Researcher: The target is a heavy metal-binding domain-containing protein from Enterococcus: MRRFDDKYDEGKEAARRMKEIILSTGNINRSYVVRDVIYVAEKFTVDLFDAEVNVDEAMDAAKVHLQEKAARYGADAVINCHFDHEHHTENGQTHSQIFAYGTVVQFIQSTIGG

The starting design is a 75-residue minibinder: GRYLVLEGYPVPLTVDSLRRLARHMRRLLPHVRQVVRDAEQADEEAFRRVQRKARDVADFIRELERAAAEVAARQ

Computed backbone of the complex, before any changes:
């Protein structure tokens, strides 16, 4: 009954759902249940001539990592996200580090009575 | 060099890296505790999971600070 493209479509759909998980630095105006609190850390050695691009890459990785962890819960959003960014230099090499966390939520359907 | 892997993130076994991670975890801990305090009791499993996470984060902070002190003492 299953076709080869069913597995491909399932993997593509899961990747799309992960990308649709909302990341908010504040609350969200939706009814929800809390599923967990998650955190991630990302670190890159930065090019001295292109440090801004490397920070953007680290931020994107942290966002994707939050979405990956949230997806394990069937989440719709990660709210009250906080991102800490630090640079430090050691022996002429600059490192960019991002630590991020947030609250994993799943939206619930409101039933309108009467 | 030598590393401790935390959820896919390599943490070098140096005083600076261990204390930096502990500092980040100290910022995370009040957030977890606030979620516990504000949570409705509608999902008992999630509530207990977040309570356990608060304990685990607190324990992890102590472990990181202890490890940093041990590395510092060997230098």
């Amino acid at each position: 009954m299953r076709r080869f493209d069913d597995k491909y479509d399932e993997g593509k759909e899961a990747a799309r759902r992960m990308k649709e998980i909302i990341l908010s630095t504040g609350n969200i105006n939706r009814s929800y249940v809390v599923r967990d609190v998650i955190y991630v850390a990302e670190k890159f050695t930065v090019d001295l001539f292109d440090a801004e691009v490397n920070v953007d890459e680290a931020m994107d990785a942290a966002k994707v990592h939050l979405q990956e962890k949230a997806a394990r819960y069937g989440a719709d959003a990660v709210i009250n996200c906080h991102f800490d960014h630090e640079h430090h230099t050691e022996n002429g090499q600059t490192h960019s580090q991002i630590f991020a966390y947030g609250t994993v939520v799943q939206f619930i359907q409101s039933t309108i009575g009467g | 060099g030598r590393y401790l892997v935390l959820e896919g993130y390599p943490v070098p076994l140096t005083v600076d890296s261990l204390r930096r991670l502990a500092r980040h975890m100290r910022r995370l801990l009040p957030h977890v505790r606030q979620v516990v305090r504000d949570a409705e009791q509608a999902d008992e499993e999630a509530f207990r999971r977040v309570q356990r996470k608060a304990r685990d984060v607190a324990d992890f902070i102590r472990e990181l600070e202890r490890a940093a002190a041990e590395v510092a003492a060997r230098q």

Where do they meet?

Modeller: The binder's first helix lies across the target's strands, covering target V37, Y39, F99 and Y101 and reaching the acidic D84 and E86. Its second helix sits by target R35 and D36. All structures and outcomes here are computed, so experiments might show something different.

Researcher: Should D43E, in the loop between the binder's helices, bind worse than the start?

Modeller: Yes, it is predicted to bind far worse. The aspartate forms a salt bridge with target R35. Glutamate keeps the charge and adds length, but the variant cannot be placed reliably, leaving the cause unclear.

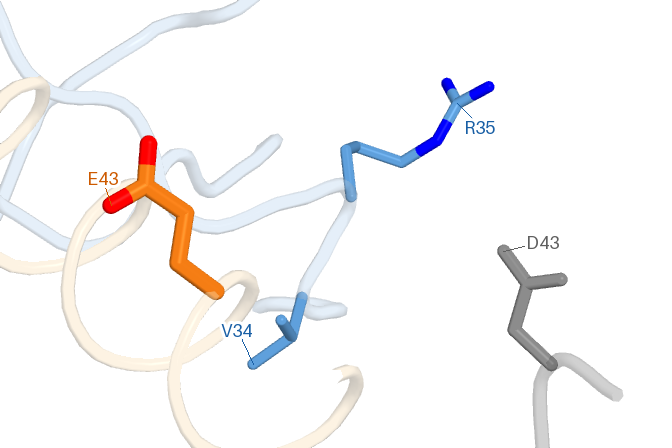
D43E overlaid on the earlier pose, with the old side chain gray, the new one orange, and target V34 and R35 blue. These views use one predicted model apiece and draw its polar contacts as dashes; a bond that most other predictions lack is treated as absent in the text.

Researcher: How do L28H and V35P together, in the first helix, alter the interaction?

Modeller: The predicted interaction is greatly diminished, with no dependable binding position. Binder L28 normally rests on target Y39, F99 and Y101, and binder V35 on target V37 and T103. Histidine adds polarity and proline can break a helix, so either could be responsible.

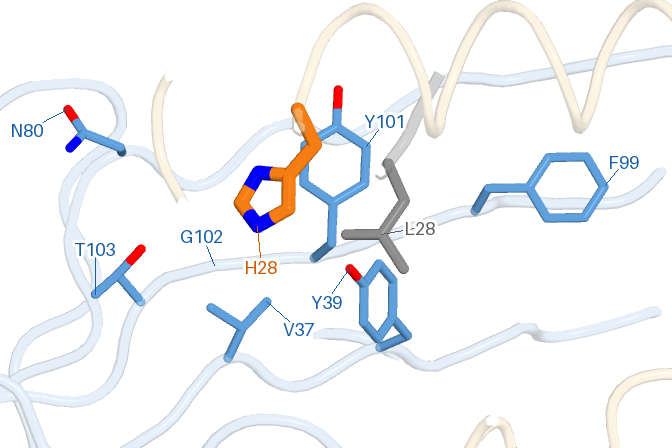
L28H among target Y39, F99 and Y101.

Researcher: Does the binder attach better with R23A and H31E in that helix?

Modeller: No, it is expected to attach less well. Alanine gives up a salt bridge with target E86. Binder H31 touches target V37 and Y101 and hydrogen-bonds to T103, whereas glutamate only grazes Y101. This round cannot separate the two losses.

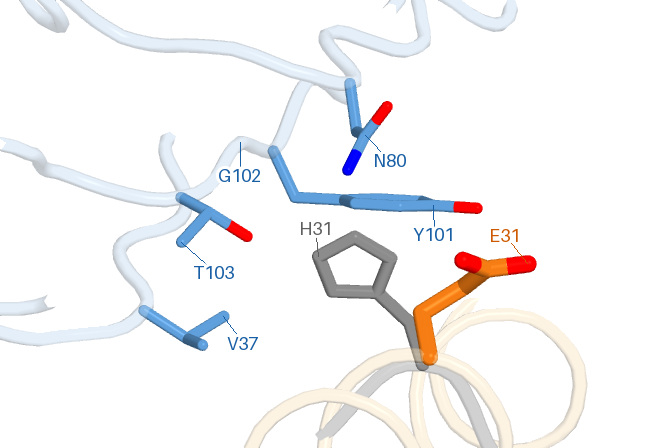
H31E near target V37, Y101 and T103.

Researcher: Would you keep or drop M25F, also in the first helix?

Modeller: Keep it; predicted binding improves, making this the best design so far. Both side chains lie against target Y39 and F99. The partners are unchanged, so I infer that a rigid ring fits this aromatic surface better than flexible methionine.

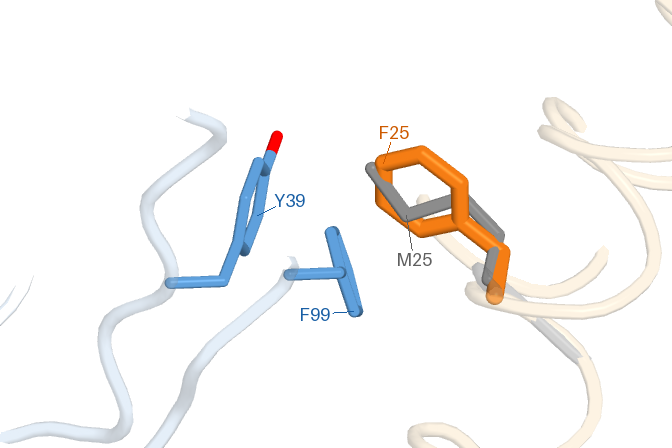
M25F beside target Y39 and F99.

Researcher: What would you anticipate from adding A39L, late in the first helix?

Modeller: A decline in predicted binding. Alanine has no lasting target contact. Leucine reaches target V34, but binder D43 and A46 both lose hold of target R35, suggesting that the bulk disturbs its neighbours.

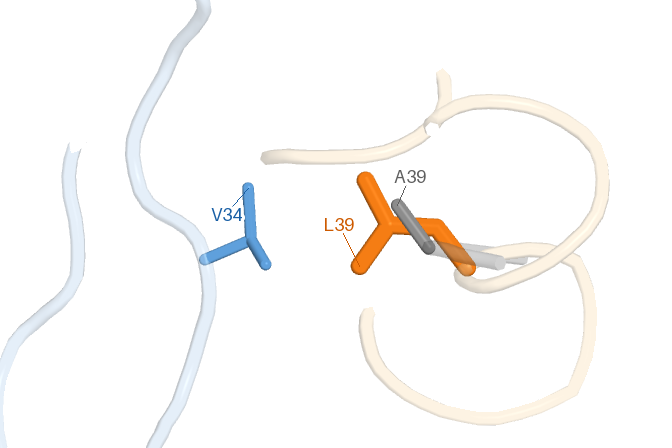
A39L beside target V34.

Researcher: Does Y9F, in the binder's second strand, compromise binding?

Modeller: No, modelled binding is about the same, and tyrosine stays. It touches target A41 and K43, while phenylalanine keeps only A41. Elsewhere, binder R20 gains a hydrogen bond to target H88. The tyrosine hydroxyl appears dispensable.

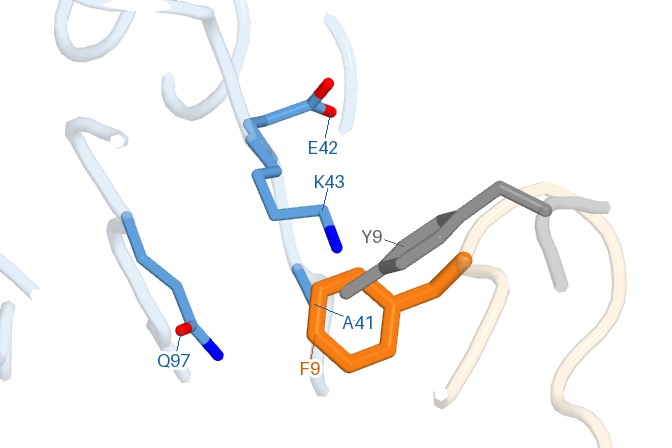
Y9F near target A41, E42, K43 and Q97.

Researcher: Should H24V, in the first helix, bind worse than the best design so far?

Modeller: Yes, the prediction is worse. Histidine spans target E86 and F99; valine retains only F99, and binder Y9 loses target A41. A longer, polar side chain may suit this boundary between acidic and aromatic surfaces.

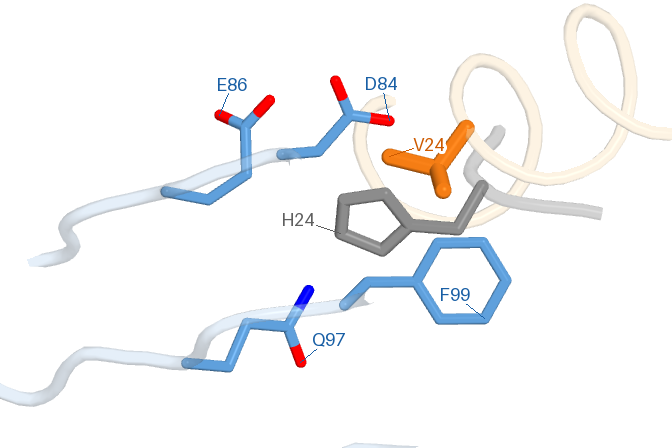
H24V near target D84, E86 and F99.

Researcher: What does H31Y, further along that helix, do to the interaction?

Modeller: It enhances the computed interaction and is carried forward with M25F. In the preceding design, histidine contacts just target Y101. Tyrosine nestles against target V37, N80, H82, Y101 and G102, hydrogen-bonding to the backbones of I79, N80 and T103 and to the T103 side chain. The larger ring probably fills this pocket while its hydroxyl anchors it. The gain comes despite losing the salt bridge from binder D43 to target R35.

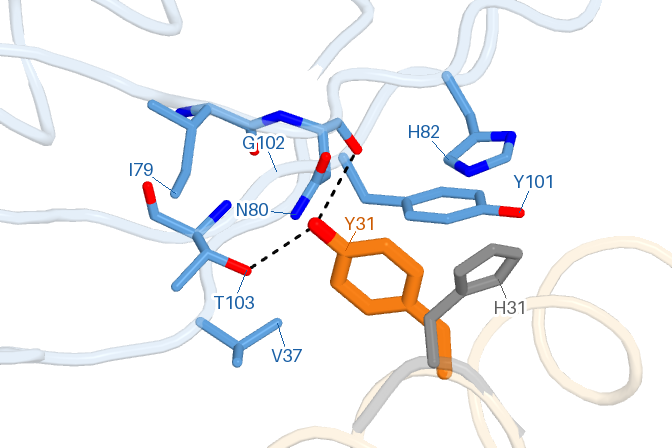
H31Y among target V37, I79, N80, H82, Y101 and T103.

Researcher: Does R20V, early in the first helix, make it attach better?

Modeller: No, it should attach about as before, by the prediction, so arginine stays. Valine loses the packing and salt bridge with target E86 but still touches H88. A new hydrogen bond from binder S17 to target H88 may help compensate.

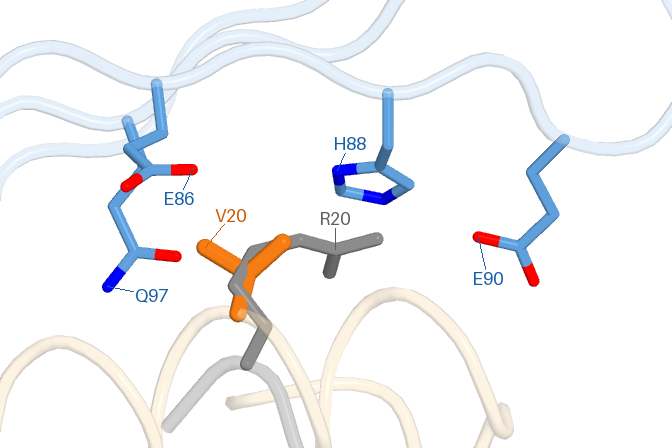
R20V near target E86 and H88.

Researcher: Keep or drop V50M, in the second helix?

Modeller: Either way; predicted binding hardly shifts, and valine is retained. Both touch target D36. Methionine also reaches target V34, but binder A46 and R49 lose packing nearby, so the changes may cancel.

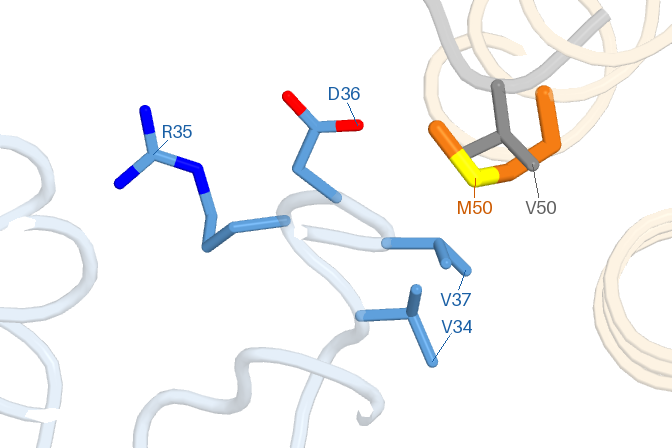
V50M beside target V34 and D36.

Researcher: What do you expect from Y9V in the second strand with Q34R in the first helix?

Modeller: A predicted improvement, and both join the best design so far. Valine keeps tyrosine's contacts with target A41, E42 and K43, though not its hydrogen bond to Q97, and binder E7 settles against target Y39. Neither glutamine nor arginine at binder position 34 steadily touches the target. The contacts do not clearly explain the gain, and neither replacement can be credited alone.

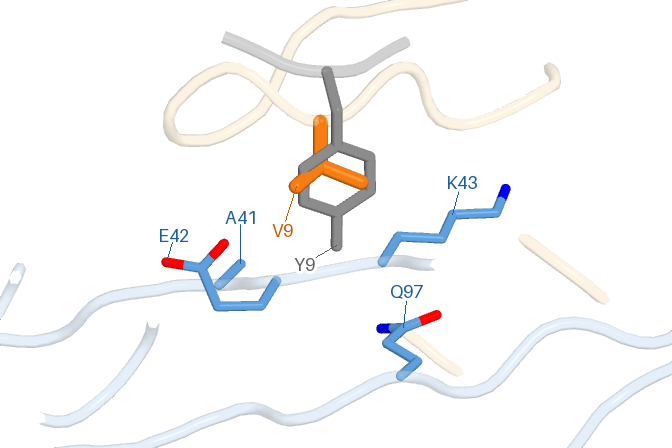
Y9V near target A41, E42, K43 and Q97.

Researcher: Tell me if E7T, in a binder loop, compromises binding.

Modeller: Yes, computed binding is compromised. Threonine keeps the contact with target Y39, adds V40 and hydrogen-bonds to the A41 backbone. However, it loses glutamate's salt bridge to target K69, which seems to be worth more.

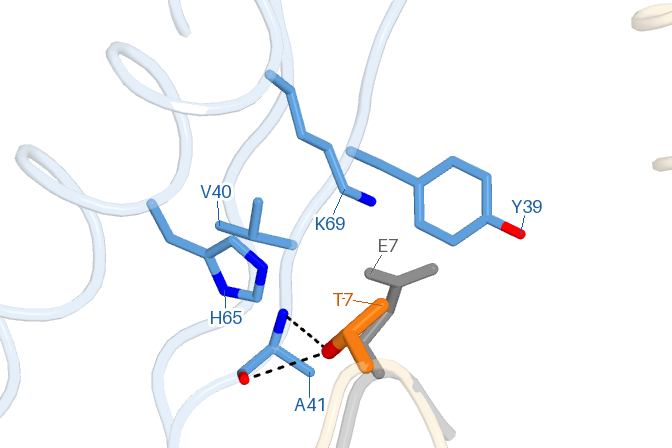
E7T near target Y39, V40, A41 and K69.

Researcher: Should A46M, in the second helix, bind worse than the best design so far?

Modeller: Yes, it is predicted to. Alanine touches target R35, and methionine adds V34. Distant contacts rearrange: some form, but binder F25 loses target F99 and binder H24 loses its hydrogen bond to target E86. Extra bulk here may unsettle the first helix.

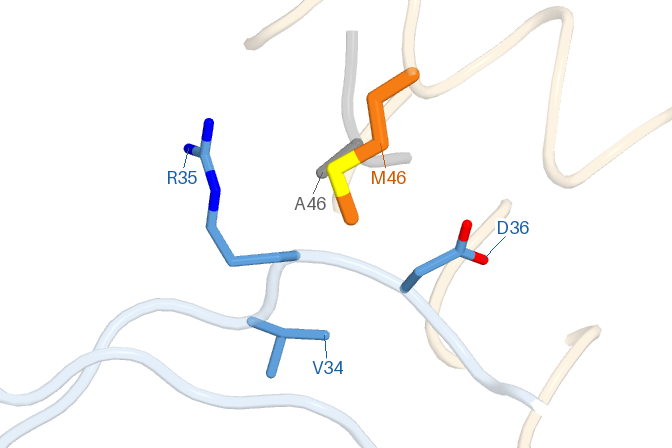
A46M beside target V34 and R35.

Researcher: How does pairing P12I, in the second strand, with R20V alter the interaction?

Modeller: The modelled interaction is diminished. Isoleucine still touches target E90, and valine target E86 and H88, but binder V9 slips off target E42 and K43. Since R20V alone is neutral in an earlier design, I suspect the loss of proline's rigidity, though this round does not isolate it.

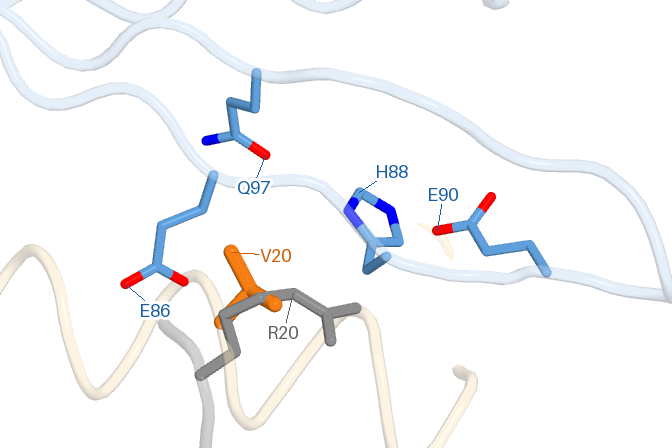
R20V near target E86, H88 and E90.

Researcher: Does the binder attach better after V50N in the second helix?

Modeller: No, it is expected to attach far less well. Valine's packing against target D36 gives way to a hydrogen bond with the target V37 backbone, and binder K53 stops leaning on that residue. Given that methionine is tolerated, the position probably needs nonpolar bulk.

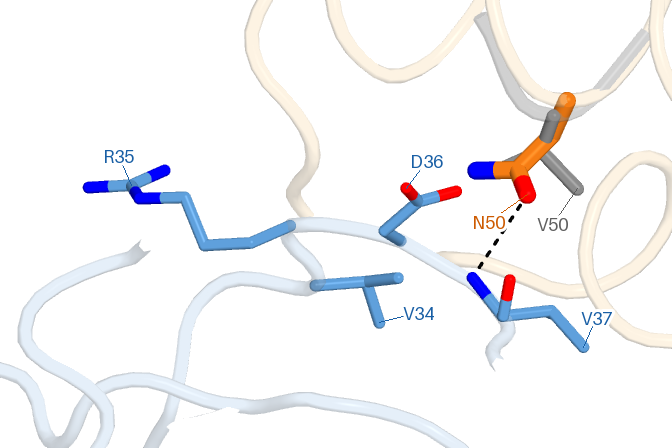
V50N beside target D36 and V37.

Researcher: Would you keep Y31F with V50A, one in each helix?

Modeller: Drop them; predicted binding suffers greatly, and the binder shifts position. Lacking the hydroxyl, phenylalanine loses tyrosine's hydrogen bonds and touches only target N80 and Y101. Alanine loses valine's contact with target D36. Both losses plausibly matter, in unknown shares.

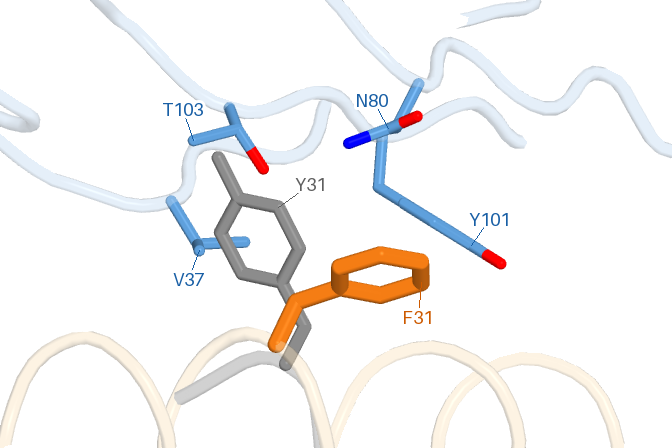
Y31F near target V37, N80, Y101 and T103, with the old binder overlaid on the new pose.

Researcher: What would you anticipate from R20N and A46V, again one per helix?

Modeller: A decline in computed binding. Asparagine trades arginine's packing against target E86 and H88 for a hydrogen bond to Q97. Valine keeps target R35 and adds V34, as methionine does there. Crowding at binder position 46 would fit both rounds, but R20N may contribute.

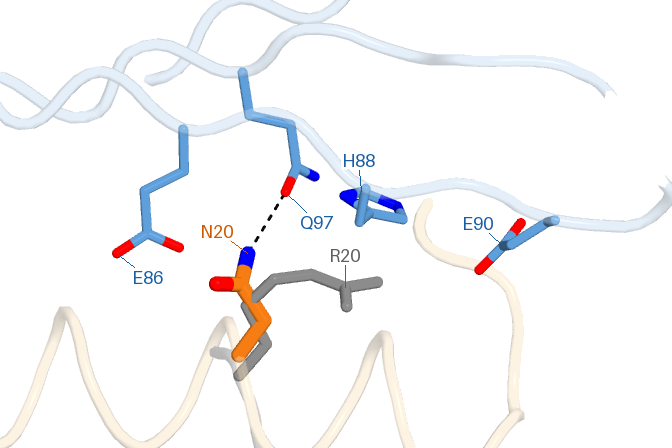
R20N near target E86, H88 and Q97.

Researcher: Which design is best overall?

Modeller: The one carrying M25F, H31Y, Y9V and Q34R, predicted to bind far better than the start, with a confidently modelled interface: GRYLVLEGVPVPLTVDSLRRLARHFRRLLPYVRRVVRDAEQADEEAFRRVQRKARDVADFIRELERAAAEVAARQ

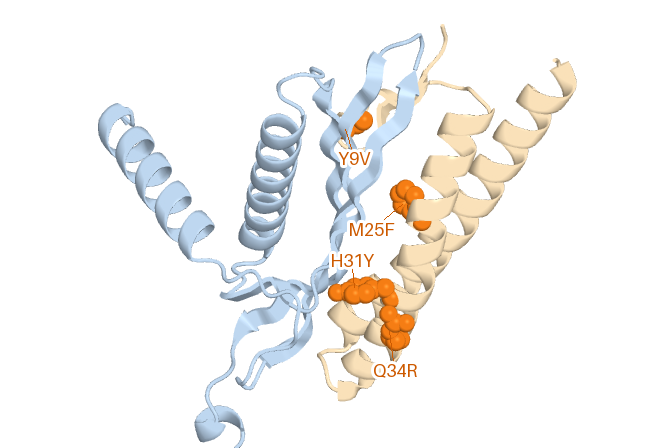
The final complex, with the target pale blue, the binder pale orange and the changed side chains as orange spheres.

Researcher: So what does this target want from a binder?

Modeller: The predictions favor a nonpolar helix face, with binder F25 and L28 on the patch formed by target Y39, F99 and Y101, and a tyrosine at binder position 31 hydrogen-bonding around target N80 and T103. At the edges, they favor binder E7 paired with target K69, binder H24 beside target E86, and valine or methionine at binder position 50. Binder R23, R27 and K53 complement target E86, D84 and D36, though none is tested alone. Binder positions 9 and 20 allow some variation.

The predictions argue for keeping binder D43, and against enlarging binder A39 or A46 or putting asparagine at position 50. They also disfavor adding a local contact at the expense of established packing elsewhere.